# A nanobody against a META domain-containing protein

The target is a META domain-containing protein from Micrococcales: MHRRRSLLVIPATLSIGLASCASPAEPDWDTAQAQADAFIETAATSESSLGAGTWRATQSEEVPFDGVTLSYPAEARIEGISVACFGGGEASFGAMVRAESSWSGIDPFTLTCDSQPRTVPLAAPLEQISAIRLSGGVEDSAGAVIAAAVTGATE

The starting nanobody, numbered sequentially along its chain: EVQVVESGGGLVQPGGSLRLSCAASGFTSSSGIPLVGWYRQAPGNQHERVAIILSSGTTFYPDSVKGRFTISRDNAKNTGYLQMNSLKSEDTAVYYCATLIDPNDYQRAWYWGQGTQVTVSS

Here is the predicted structure of the unmutated complex.
Amino acid sequence: MHRRRSLLVIPATLSIGLASCASPAEPDWDTAQAQADAFIETAATSESSLGAGTWRATQSEEVPFDGVTLSYPAEARIEGISVACFGGGEASFGAMVRAESSWSGIDPFTLTCDSQPRTVPLAAPLEQISAIRLSGGVEDSAGAVIAAAVTGATE
Amino acid sequence: EVQVVESGGGLVQPGGSLRLSCAASGFTSSSGIPLVGWYRQAPGNQHERVAIILSSGTTFYPDSVKGRFTISRDNAKNTGYLQMNSLKSEDTAVYYCATLIDPNDYQRAWYWGQGTQVTVSS
């Protein structure tokens, strides 16, 4: 019962900055999209659903679409926003709401694209909303699919 | 551009029937309309979902309309339907269609119509 303990191994000789400049791998878009679609269809079964959407978030310079806009012909009281991201990596999520002909933002936050739903913290319901822009992007990955669902009531 | 248009509303006596249609157009994706929902709102009330049909064909109804309302979809025509039977005065409302549309390959969202009035009155 014994073994050699010490290896006087030649110190690695060189090649320090050998890291390649490989581009981030793209997600499996079909799988990520299917998961996002299931998320918003499940959310649609809620009786308080005010709508939902998905978008493909990519490196922002080349894709003209970074979110979706939901419009409410009868103004809405928004009580909750649920969001999930699919395809690995991290993304940012933000929202803007339109009330009384003005747009205002909800504080953005970081999502892990791990398929886990997150609730957007709201201090109070958002009143008299005629539209919500749901948006988000990626910085360090080639892309992800972001899904968001809105709950509340029409006024 | 994407459009969702309801039709088939009107005035009907209690016990009557109406069929609402929800036509979607203005998109190039082959996805069609995988999800259709019908909602209603009477004055002074919050909206109420009265029917939804999922991409799987699974349907949901609240107890207030179950057995009286039937949702269906014709994917070839990008049109959803709500058959409303045994109508009651409490069914009086503006009825809205919502459908999930992929206007391109990069995004998918709910689109709402402008609504159609249903009035049940003797």

All structures and binding changes described here are computed predictions, not measurements.

## CDR3 and the target's strands

We begin with Y106→F, for which predicted binding stays about level. In the binder's CDR3, Y106 makes a backbone-to-backbone hydrogen bond with target R56 and rests against target F65. Phenylalanine keeps both contacts and also reaches target V63, which suggests that the tyrosine hydroxyl contributes little. The starting sequence remains the working design.

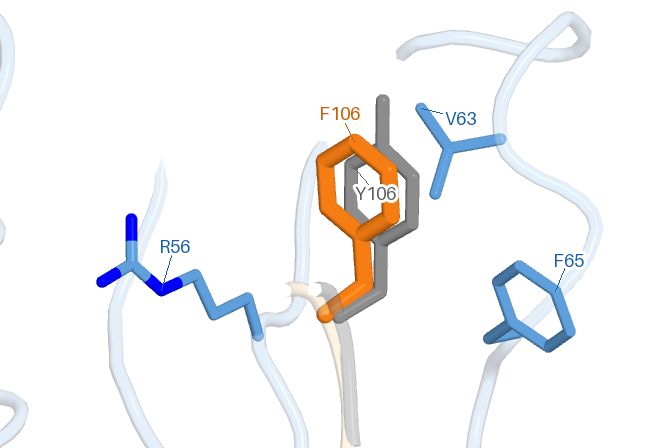
Y106→F, with the old side chain in gray, the new one in orange and target R56, V63 and F65 in blue. Dashes in these pictures mark polar contacts in a single prediction; some don't hold up in repeat predictions, and the text doesn't count them.

A109→I is worth a look, because it hardly moves predicted binding. Both side chains at this CDR3 position touch V68 on a target strand. Nearby, binder Q107 gains contact with target V68, and binder R108 settles against target D37. There seems to be room for a larger hydrophobic group but little reward for it, so alanine stays.

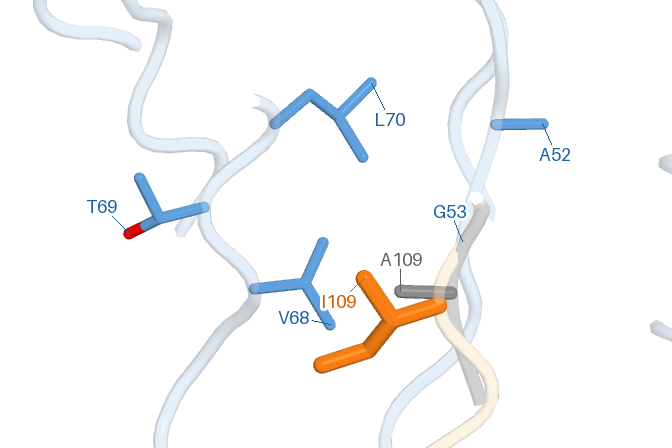
A109→I beside target A52, G53, V68, T69 and L70.

## Between the helix and the strands

Here's what L100→P does to this binder: it sharply lowers predicted affinity. L100 in CDR3 lies against I40 on the target's helix, while the proline variant cannot be placed on the target reliably. Proline shortens the hydrophobic reach and restricts the backbone, either of which could unsettle the loop. The edit is dropped.

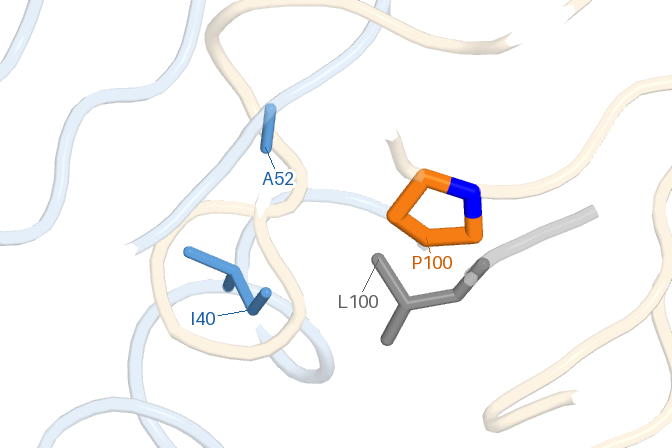
L100→P laid onto the working design's pose, with target I40 and A52.

For the binder in complex with the target, L100→Y + R108→Y is predicted to be a strongly affinity-reducing change. Y100 still touches target I40. At binder position 108, tyrosine keeps the backbone hydrogen bond to target T54 but loses arginine's salt bridge to target D37 and its contact with I40. Framework H47 also loses some of its hold on the target's tail. The missing charge pair is a plausible cause, though the two edits are not separated. Neither is kept.

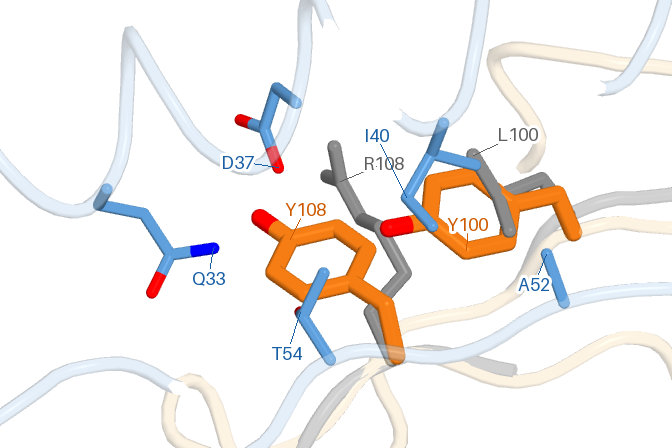
L100→Y + R108→Y among target Q33, D37, I40, A52 and T54.

The Q107→N change seems to hurt predicted binding. In CDR3, Q107 lies against target W55 and F65 and hydrogen-bonds to the backbone of target G67. Asparagine, one methylene shorter, keeps W55 and G67 but no longer reaches F65. Binder Y106 loses F65 too, and several other contacts shift. Side-chain length appears to matter here, and glutamine stays.

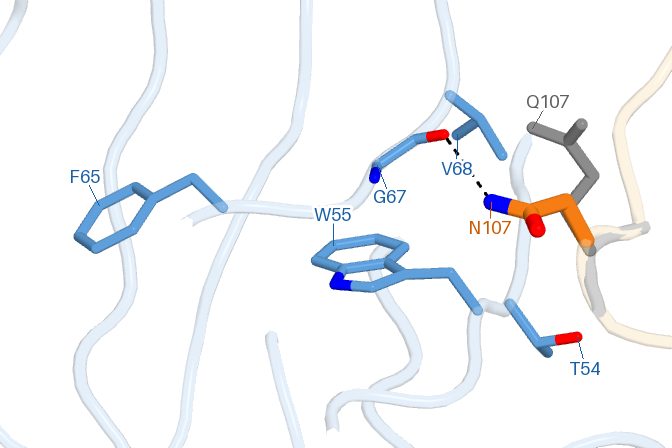
Q107→N with target T54, W55, F65, G67 and V68.

The double edit L35→N + W110→F greatly reduces modelled affinity. L35 in CDR1 leans on target E41 in the helix. W110 in CDR3 covers target A44, G51 and A52 and pairs its backbone with A52. The variant has no dependable binding geometry, so its contacts cannot tell us whether the polar asparagine, the smaller ring or both are responsible. The working design is unchanged.

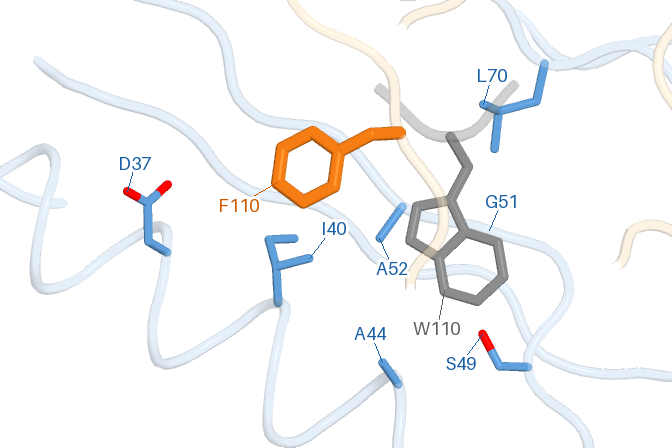
W110→F with nearby target residues, including I40, A44, G51 and A52.

## The CDRs around the helix

For F60→L + N104→Q, the direction of predicted binding is upward. In CDR2, leucine takes over phenylalanine's contact with T45 on the target's helix. In CDR3, N104 touches target F65, whereas Q104 has no lasting partner. Binder Y106 also leaves F65 and trades its backbone hydrogen bond with target R56 for packing against that residue. Leucine may fit the small threonine better, but the contacts do not clearly explain the gain. Both edits enter the working design.

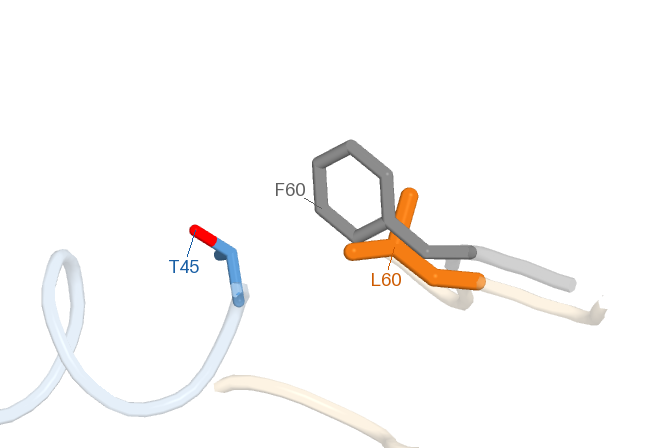
F60→L next to target T45.

L35→I + Y106→R is worth a look, because it impairs predicted binding. I35 keeps the contact with target E41, which binder L54 now touches as well. Y106 rests on target Q33 and R56 in the working design, but R106 leaves both for target F65. A positive side chain may be unwelcome beside R56, although this pair alone cannot assign the blame. The pair is set aside.

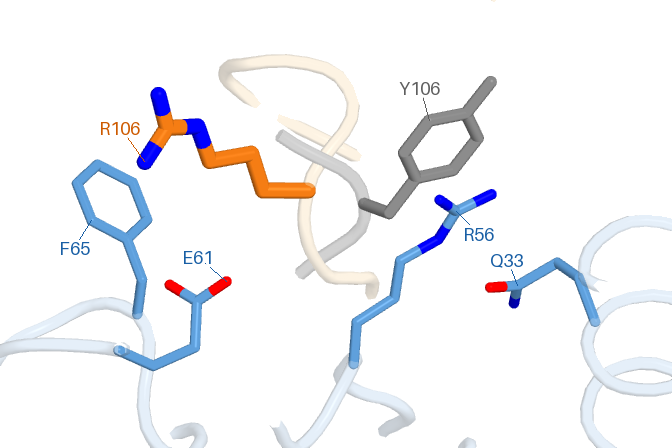
Y106→R with target Q33, R56, E61 and F65.

Here's what G57→D does to this binder: it raises predicted affinity. Neither glycine nor aspartate at this CDR2 position makes a persistent contact with the target, so the contacts offer no explanation. An effect on loop shape or overall charge is possible. D57 joins L60 and Q104 in the working design.

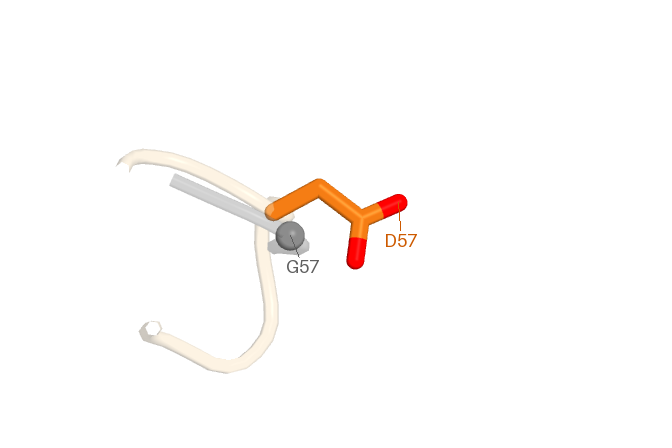
G57→D, with no target residue close enough to be drawn.

In the modelled complex, S55→P + R108→G is a strongly affinity-reducing change. S55 in CDR2 hydrogen-bonds to target E41 through both backbone and side chain, while R108 forms its salt bridge with target D37 one helical turn away. No reliable pose emerges for the variant. Proline lacks both the backbone NH and the hydroxyl, and glycine has no charge, so two polar anchors are probably lost together. Neither edit is kept.

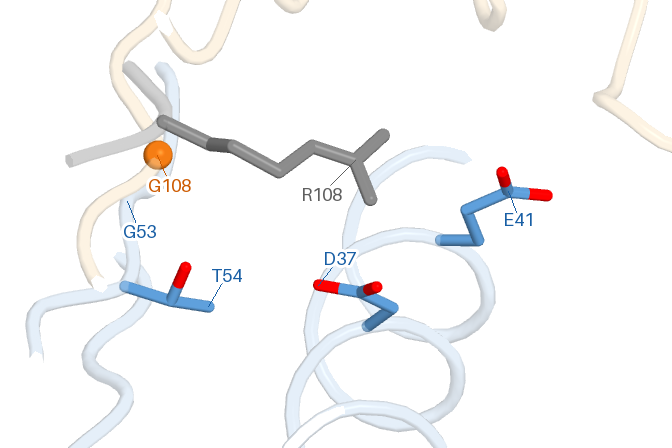
R108→G laid onto the working design's pose, with target D37, E41, G53 and T54.

## The middle of CDR3 and its neighbours

The R108→Y + A109→S change seems to hurt predicted binding badly. It replaces the partner of target D37 with an uncharged ring and puts a hydroxyl where alanine meets the hydrophobic target V68. The variant's placement is too uncertain to read new contacts. Both variants containing Y108 fare poorly, which points toward the arginine, though each carries a second edit. The working design stays as it is.

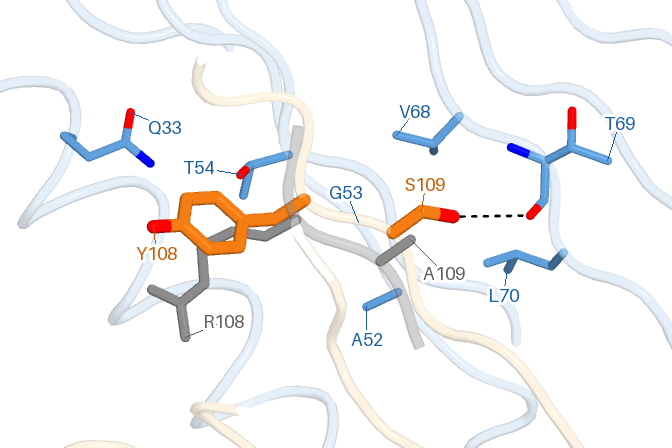
R108→Y + A109→S with nearby target residues, including Q33, T54, V68 and L70.

The P34→Y + Y106→G pair reduces computed affinity for the target. Position 34 in CDR1 only grazes target E41, whether it holds proline or tyrosine. G106 makes a backbone hydrogen bond with target R56 but gives up the ring's packing against target Q33 and R56. Lost packing and a looser loop could explain the decline, as could removing proline's rigidity from CDR1. Both edits are dropped.

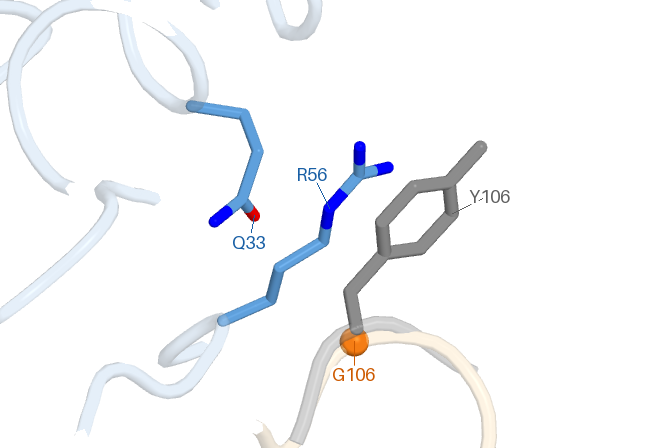
Y106→G beside target Q33 and R56.

For L100→H + Y106→L, the direction of predicted binding is steeply downward. Histidine brings a polar ring to the position facing target I40, and leucine removes the flat aromatic surface that meets target Q33 and R56. Either could weaken CDR3's fit, but without a trustworthy pose this remains an inference. Neither is carried forward.

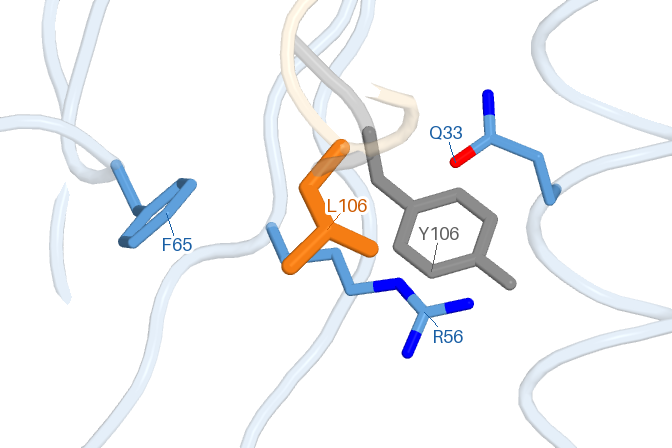
Y106→L with target Q33, R56 and F65.

## Contacts at target E41 and along the strands

S55→Y + R108→S is worth a look, because it weakens modelled binding. Y55 keeps the backbone hydrogen bond to target E41 but replaces serine's side-chain bond with packing. S108 keeps the backbone bond to target T54 and loses target D37 altogether. Since the backbone bonds survive, the loss probably comes from one or both side-chain interactions with these acidic residues. The working design retains S55 and R108.

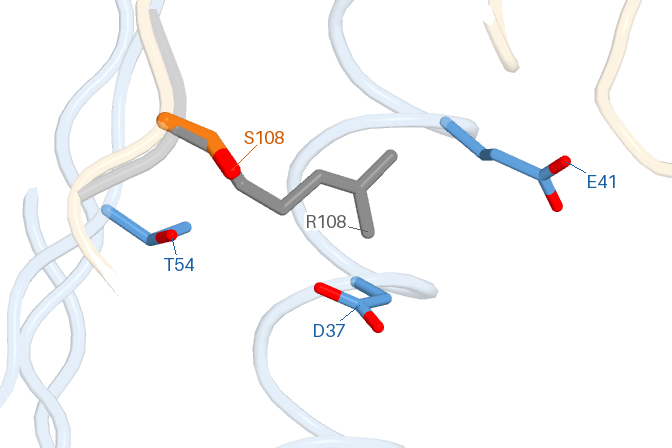
R108→S with target D37, E41 and T54.

For the binder in complex with the target, L35→I + W110→F is predicted to be an affinity-enhancing change. I35 still leans on target E41, now joined by binder L54. F110 preserves tryptophan's contacts with target A44, G51 and A52, including the backbone pairing. The gain may reflect a snugger fit against the helix, though neither edit can be credited alone. Both enter the working design.

Each of these edits has already appeared in a losing pair. Their success together casts suspicion on their earlier partners, L35→N and Y106→R, although the surrounding sequences differ.

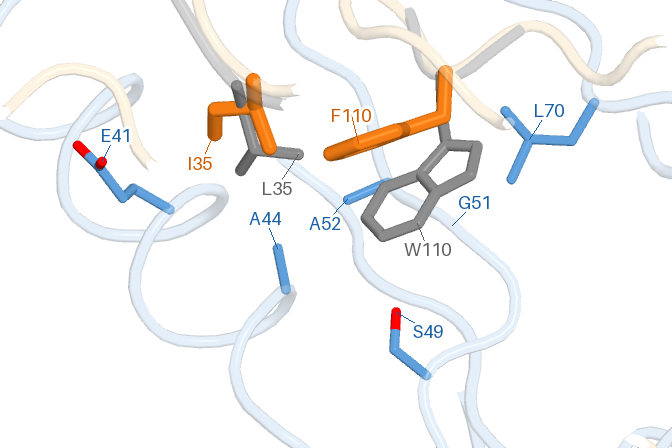
L35→I + W110→F with target E41, A44, S49, G51, A52 and L70.

The Q107→T change seems to hurt predicted binding. In the current working design, Q107 hydrogen-bonds to target D66 and to the backbone of target G67. Threonine makes neither bond and only brushes target T54, W55, G67 and V68. As with asparagine, a shorter polar side chain appears unable to match glutamine's reach. The edit is not kept.

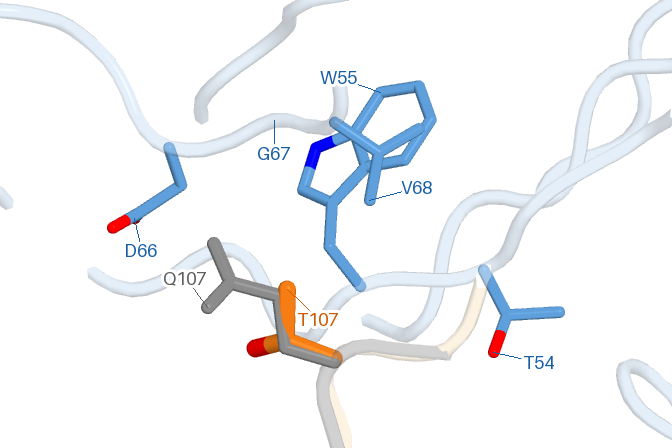
Q107→T with target T54, W55, D66, G67 and V68.

## The whole interface

The best design carries L35→I + G57→D + F60→L + N104→Q + W110→F and is predicted to bind far better than the starting nanobody.

Its sequence is: EVQVVESGGGLVQPGGSLRLSCAASGFTSSSGIPIVGWYRQAPGNQHERVAIILSSDTTLYPDSVKGRFTISRDNAKNTGYLQMNSLKSEDTAVYYCATLIDPQDYQRAFYWGQGTQVTVSS

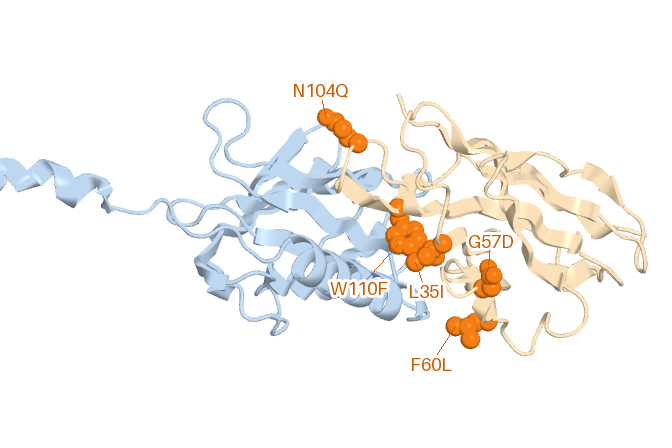
The final complex, with the target in pale blue, the binder in pale orange and the side chains that differ from the start as orange spheres.

Along the target's helix, the predictions favor polar partners for the acidic residues: binder R108 for target D37, and the small hydrogen-bonding S55 for target E41. Around them they favor aliphatic side chains, with binder I35 on target E41, L100 on I40 and L60 on T45.

Along the strands, CDR3 pairs its backbone with target T54 and A52. Here the predictions favor glutamine's long amide at binder position 107 and aromatic rings at 106 and 110, with F110 favored in combination with I35. Position 109 accepts alanine or isoleucine. Binder D57 helps without a direct contact, while the framework contacts with the target's helix and loops remain untested by edits.

The predictions argue against shortening Q107 or placing proline at 100. On the less direct evidence of paired edits, they also disfavor replacing R108 or S55, putting a polar ring at 100 or asparagine at 35, and removing the aromatic ring at 106.